An isoleucine on a strand of the target, a PqqD family protein, offers a hydrophobic foothold to the binder, a 113-residue nanobody. Every structure and every change in binding described here comes from computation, not measurement.

Target sequence: MFSRKKNTGGVEGLKLSPSVSVIEGEQGTVLFDARRGEYYQVNELGLLIVRALAEGEDFASIVNRIVAAYEVTPQTATEDVTNFLLQVKDLGVVE

Starting binder, numbered sequentially rather than by an antibody scheme: DVQLVESGGGLVQPGGSLRLSCAASESIISKNIMAWYRQGPGEQRELVAVILPNGEKLYADSVKGRFTISRDNAKNMVYLLMSNLRPEDTAVYYCNRVVGGPWGQGTQVTVSS

This is the structural model for those sequences.
């Protein structure tokens, strides 16, 4: 994946869609898109990323959080955050 | 294991109303995020209404203003009051915890003239 790929539609500056709510239950977390009636279960990593977006954190801060929390390389964290954000962008969860 | 049994579905004309009920086998309604889902023919299951333990409610835009989720913690019941029903509301309706165990049989709602 090229670093300049999709700069106009990249993962930097993304925020949660206003139609999306984060619903944290005892057995897991669901993102609910009220506009589409769609729901998506997210794991612990996904929840961390989504909470950080809701708090207004930028891409680099999210990556640094992941590196610290999971003891992974910055390259691995960057790939994981990028892939997650691209996925949820395609779903309309972030914009 | 918790069992959830849906009831109250039926055949109704457009503009009609129904109240769906969800009975839980254990006292879980007050402590869990409870939801109603529906699945139309050939469609993916969609989430239509949510009620949080603090009583806050969320709705899909497609049903907002027409459907009301509620609960009765003493009876261990969740309800969905559906008003102004439309043909596109035709589906099997399920209740469950927002992240929960297996699905019940559901209750069929058919809106047809």

That isoleucine, Ile23, initially meets binder Ile33 in CDR1, Val50 and Leu58 in CDR2, and Val98 in CDR3. Each mutant of the binder is compared with the reference, the best design up to that point.

Q: Is complex formation with the target favoured or disfavoured by L58Y/V98I/V99Y?

A: Strongly disfavoured, by prediction. In the reference, Leu58 rests on target Ile23 and Phe32, Val98 on target Ile23 and Val30, and Val99 on target Gln27 and Gly28. The mutant cannot be placed reliably, so crowding by the tyrosines is only a guess. The starting design remains the reference.

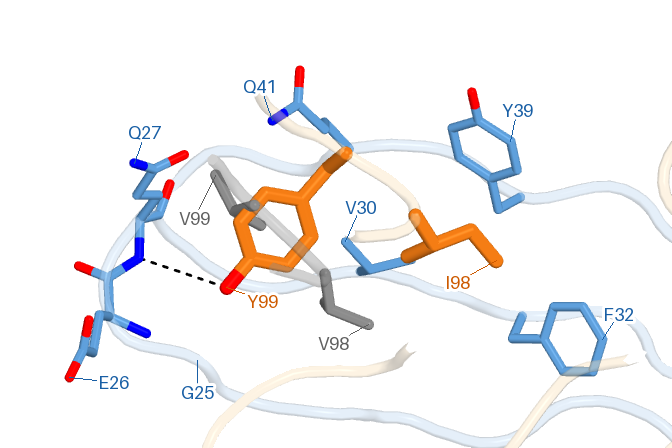
V99Y and V98I, with old side chains in gray, new ones in orange and target residues, including Gln27, Val30 and Gln41, in blue. Throughout, dashed lines are the polar contacts of just the one model drawn; the text goes by what most predictions agree on, which may be fewer bonds.

Q: Does binding to the target get worse or better with V98I/V99A?

A: Much better, the prediction says, and this mutant becomes the reference. Ile98 keeps valine's partners, target Ile23 and Val30. Ala99 stays against target Gln27 and Gly28 and adds Gln41, while binder Arg97 now leans on target Gln27. A longer hydrophobe beside a smaller neighbour may seat CDR3 more snugly, though neither replacement can be credited alone.

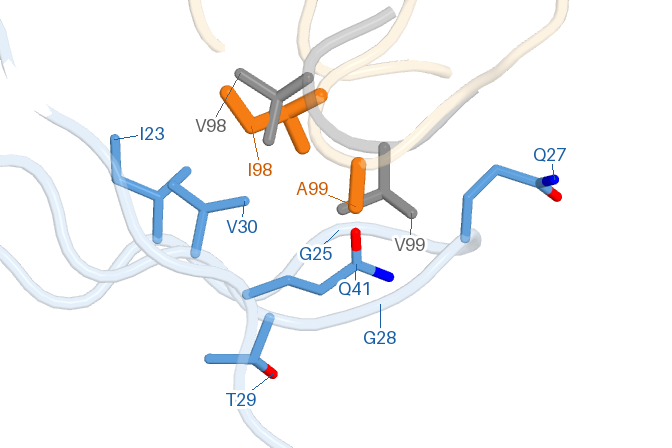
V99A and V98I beside target Ile23, Gln27, Gly28, Val30 and Gln41.

Q: Imagine a binder that differs from the reference only by V50T/L58N/G100S. How would its affinity compare?

A: Its predicted affinity is far lower. Val50 and Leu58 both cover target Ile23 in the reference, and Gly100 grazes target Gln27. No dependable arrangement emerges for the mutant. Threonine and asparagine plausibly suit this greasy spot poorly, since their polar groups would shed water without gaining hydrogen bonds from the isoleucine side chain.

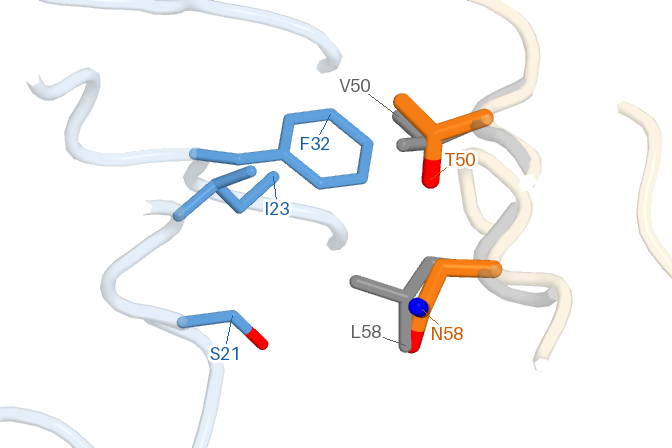
L58N and V50T, overlaid on the reference pose, near target Ser21, Ile23 and Phe32.

Q: Does the N32R/A99H mutant lose affinity for the target?

A: Yes, a loss is predicted. Position 32 merely trades a faint contact with target Glu26 for one with Gln27. His99 keeps alanine's packing and adds hydrogen bonds to target Gln41 and the Gly28 backbone. These contacts look richer and do not explain the decline.

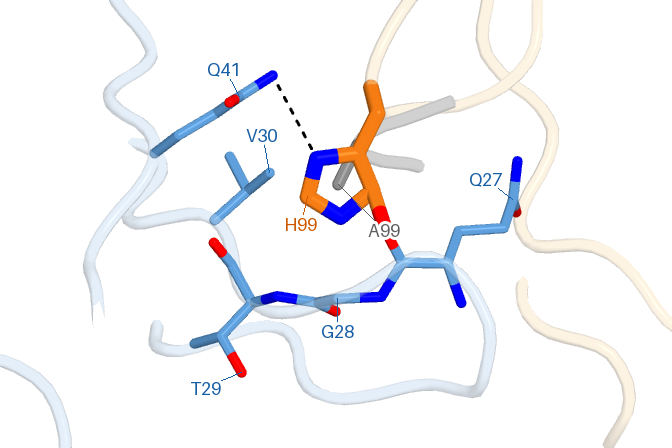
A99H among target Gln27, Gly28 and Gln41.

Q: Claim: L58F/R97L/I98Y is a better binder than the reference. Agree or disagree?

A: Disagree; it is expected to bind far worse. The replacements disturb Leu58 on target Ile23, Arg97 on target Gln27, and Ile98 on target Ile23 and Val30. Rigid aromatic rings may fit badly where the aliphatic chains sit, but the modelled complex is too uncertain to show this.

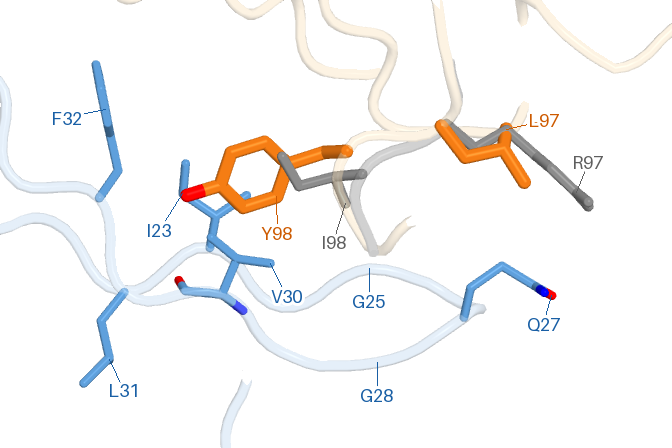
I98Y and R97L, superimposed on the reference pose, near target Ile23, Gln27 and Val30.

Q: Is Y59F/R97Y/I98L an upgrade?

A: No, a predicted downgrade. Phe59, like tyrosine, only brushes target Phe32 and Ala34, and Leu98 still meets target Ile23 and Val30. However, Tyr97 gives up arginine's contact with target Gln27, and the unchanged binder Ala99 loses target Gln27 and Gly28. CDR3 seems to loosen even though its hydrophobic contact survives.

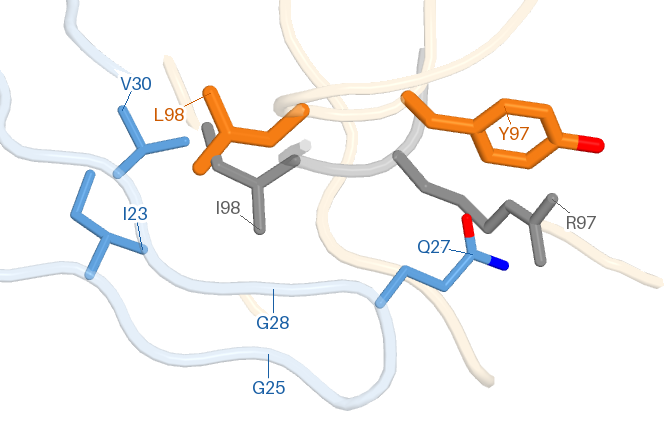
I98L and R97Y with target Ile23, Gln27, Gly28 and Val30.

Q: Does Y59F/I98D/G100F favour or disfavour complex formation?

A: Formation is computed to be disfavoured. Asp98 leaves target Ile23 and Val30 and only skims Gln27, as might be expected of a charge facing a nonpolar patch. Binder Arg97 and Ala99 lose their hold on the target's Gln27–Gly28 stretch. Phe100 finds target Gln41, apparently without compensating, and Phe59 stays peripheral.

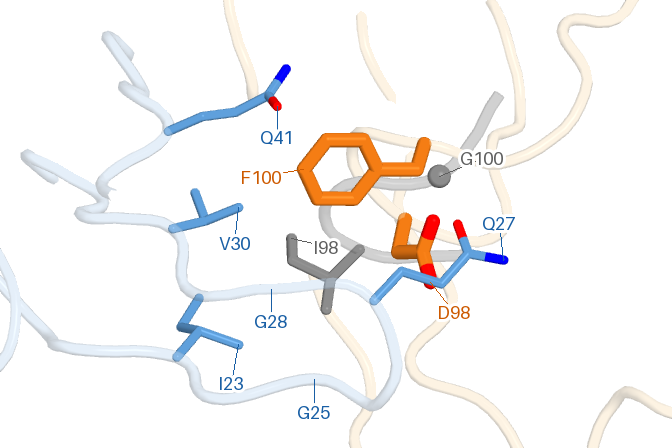
I98D and G100F near target Ile23, Gln27, Val30 and Gln41.

Q: With N32D/I33Y/L58M, does binding get worse or better?

A: Most likely neither, according to the prediction, so the reference stays. Asp32 turns a marginal contact with target Glu26 into packing and a hydrogen bond to its backbone, but brings like charges together. Tyr33 extends from target Ile23 to Glu24 and Gly25, and Met58 keeps target Ile23 while adding Ser21. Repulsion may offset the extra contact.

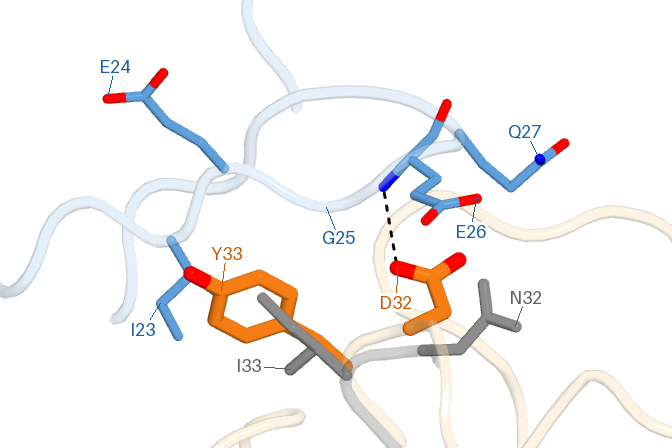
I33Y and N32D alongside target Ile23, Glu24, Gly25 and Glu26.

Q: Suppose the only differences from the reference are N32A/I33V/P53I. How would affinity compare?

A: Predicted affinity is higher, and this mutant becomes the reference, retaining Ile98 and Ala99. Ala32 drops the faint contact with target Glu26. Whereas Ile33 presses on target Ile23, Val33 only grazes it, along with Glu24 and Gly25. Neither proline nor isoleucine at 53 touches the target consistently. The contacts leave this gain unexplained.

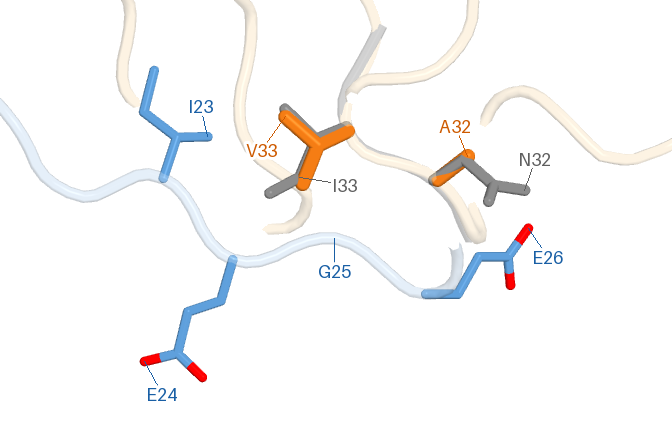
I33V and N32A facing target Ile23 through Glu26.

Q: Does V50M/Y59F cost the binder affinity?

A: Yes, the predicted loss is large. Met50 keeps valine's contact with target Ile23 and also reaches Phe32, while Phe59 remains at the fringe. Elsewhere, binder Glu46 loses contact with target Gly37. The longer methionine may nudge the framework away, although a cost from removing the Tyr59 hydroxyl cannot be excluded.

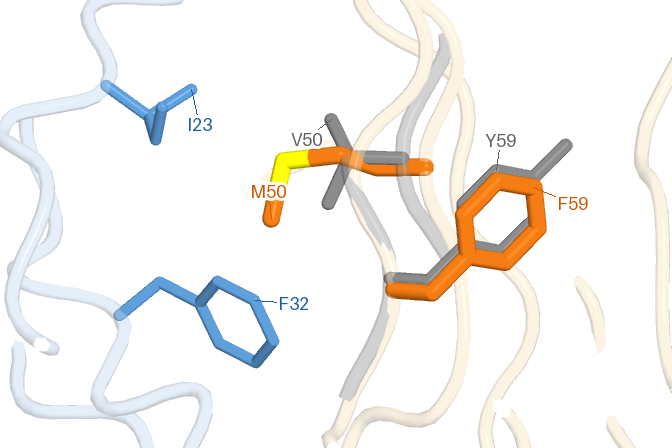
V50M and Y59F with target Ile23 and Phe32.

Q: Claim: R97N/A99Y/G100S binds better than the reference. Agree or disagree?

A: Disagree; its modelled binding is worse. Asn97 lacks arginine's contact with target Gln27, and Ser100 brushes target Tyr39 instead of Gln27. Tyr99 retains target Gln27 and Gly28, adds Val30, and hydrogen-bonds to Gln41 and the backbones of Gly25 and Gly28. Binder Val33 also settles onto target Ile23. Losing Arg97, or accommodating the ring, may outweigh these additions.

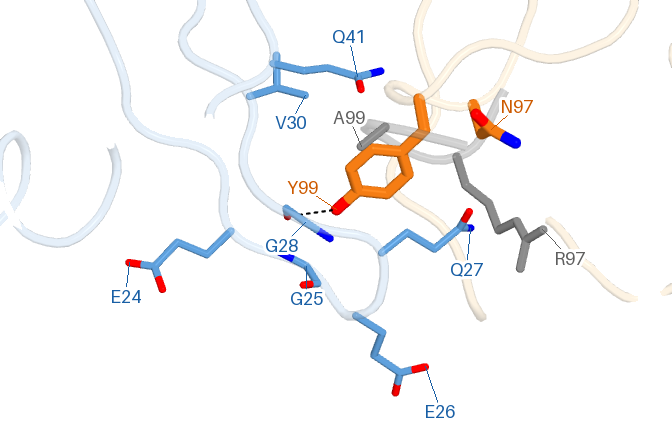
A99Y and R97N near target Gly25, Gln27, Gly28, Val30 and Gln41.

Q: Would Y59S/I98Y be an upgrade?

A: No, a steep downgrade is predicted, with no trustworthy placement of the binder. In the reference, Tyr59 lightly touches target Phe32 and Ala34, while Ile98 nestles against target Ile23 and Val30. This second poor result with Tyr98 suggests that the ring is too bulky, though both mutants carry other replacements.

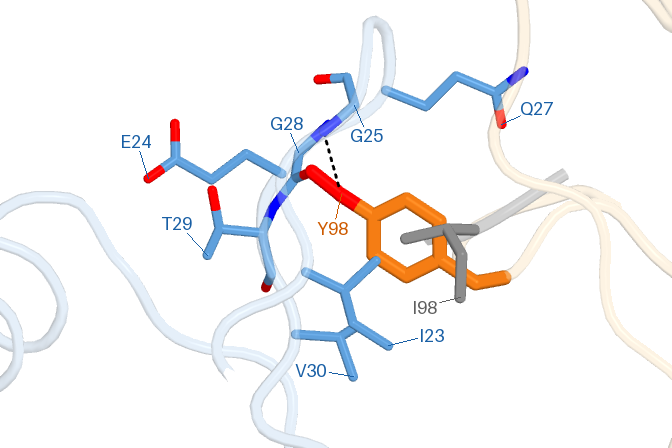
I98Y beside target Ile23, Gly28 and Val30.

Q: Is complex formation favoured or disfavoured by L58R/Y59F/R97S?

A: Heavily disfavoured, in the prediction. Leu58 lies against target Ile23 and Phe32 in the current reference, probably an unwelcoming place for arginine's charge. Ser97 may be too short to reach target Gln27, while position 59 has little contact to lose. The mutant's own contacts cannot be assigned reliably.

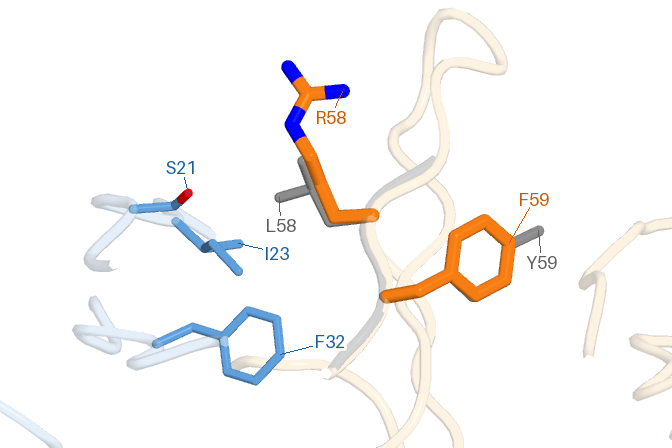
L58R and Y59F, laid over the reference pose, near target Ser21, Ile23 and Phe32.

Q: Can you tell whether binding gets worse or better with A99S/G100L?

A: It is expected to get worse. Ser99 stays on target Gln27 but exchanges alanine's packing against Gly28 for a hydrogen bond to its backbone. Leu100 rests on target Tyr39, whereas glycine only skims Gln27. Burying a hydroxyl or losing glycine's backbone freedom could cost more than these contacts return.

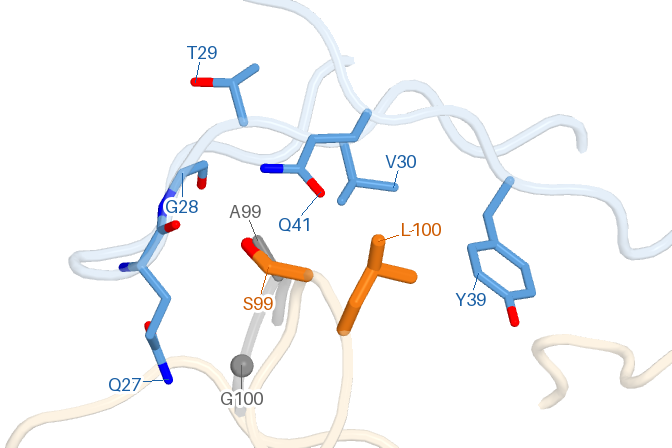
A99S and G100L with target Gln27, Gly28 and Tyr39.

Q: Picture the reference altered only by I98V/A99V. How would its affinity compare?

A: Computed affinity is far lower. Ile98, on target Ile23 and Val30, and Ala99, on target Gln27 and Gly28, revert to the starting valines, and no convincing complex results. The pair evidently still matters after the changes in CDR1 and CDR2, though its members are again not separated.

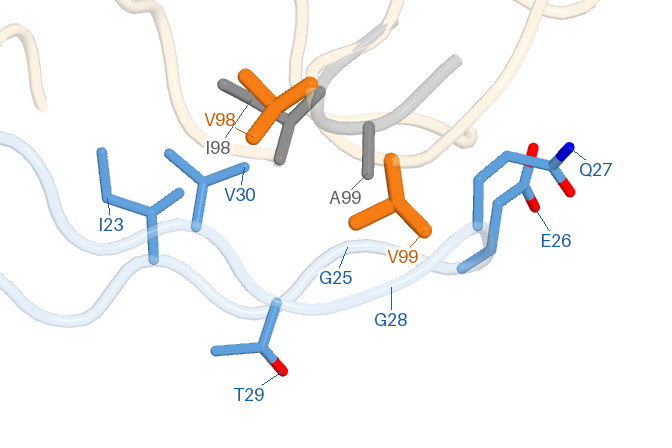
A99V and I98V, overlaid on the reference pose, near target Ile23, Gln27, Gly28 and Val30.

Q: Does the V33I/L58F/I98V mutant lose affinity?

A: Yes, it is predicted to lose a great deal, and its position on the target is uncertain. In the reference, Val33 grazes target Ile23, while Leu58 and Ile98 bridge that residue to target Phe32 and Val30, respectively. Enlarging positions 33 and 58 while shortening 98 may spoil their shared fit.

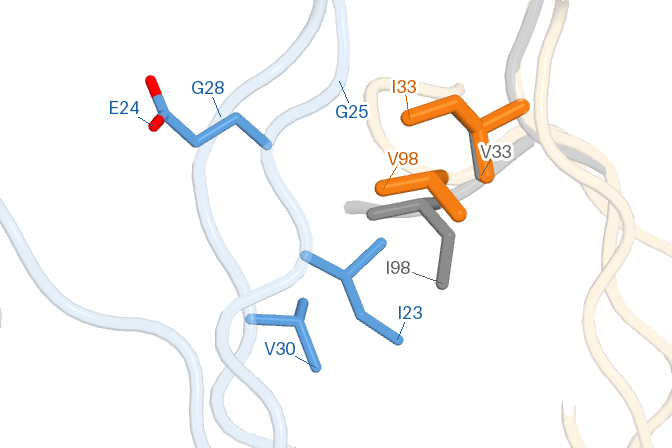
I98V and V33I, superimposed on the reference pose, near target Ile23, Gly25 and Val30.

The best design overall carries N32A/I33V/P53I/V98I/V99A. It is predicted to bind far better than the starting binder, through a confidently modelled interface.

Final sequence: DVQLVESGGGLVQPGGSLRLSCAASESIISKAVMAWYRQGPGEQRELVAVILINGEKLYADSVKGRFTISRDNAKNMVYLLMSNLRPEDTAVYYCNRIAGGPWGQGTQVTVSS

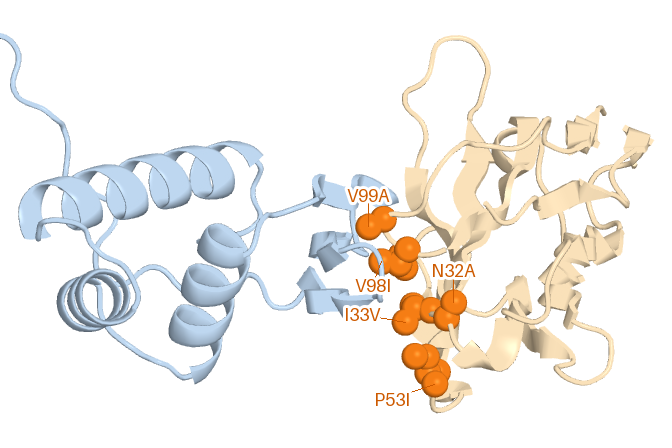
The whole final complex, with the target pale blue, the binder pale orange and side chains that differ from the start as orange spheres.

For this target, the predictions favour moderately sized aliphatic side chains around its Ile23: binder Val50, Leu58 reaching target Phe32, and Ile98 reaching target Val30. Beside them, they favour a small Ala99 against target Gln27 and Gly28, a long Arg97 along target Gln27, and glycine at 100. Binder Ala32, Val33 and Ile53 help as a group despite little direct contact.

The framework supplies the rest. Binder Tyr37 meets target Tyr39, Glu46 meets target Gly37, Leu47 covers target Phe32 and Tyr39, and Asp61 lies against target Ala34 and Arg35. Backbone hydrogen bonds join Leu47 to target Gly37 and Asp61 to target Ala34. No mutant varies these binder positions, so their preferences are untested.

The predictions weigh against aromatic, polar or charged replacements at 58 and 98, a longer or more polar residue at 50, anything larger than alanine at 99, and giving up Arg97. Because every mutant combines replacements, these are trends rather than isolated effects. Overall, the predictions favour a close hydrophobic fit over extra bulk or additional hydrogen bonds.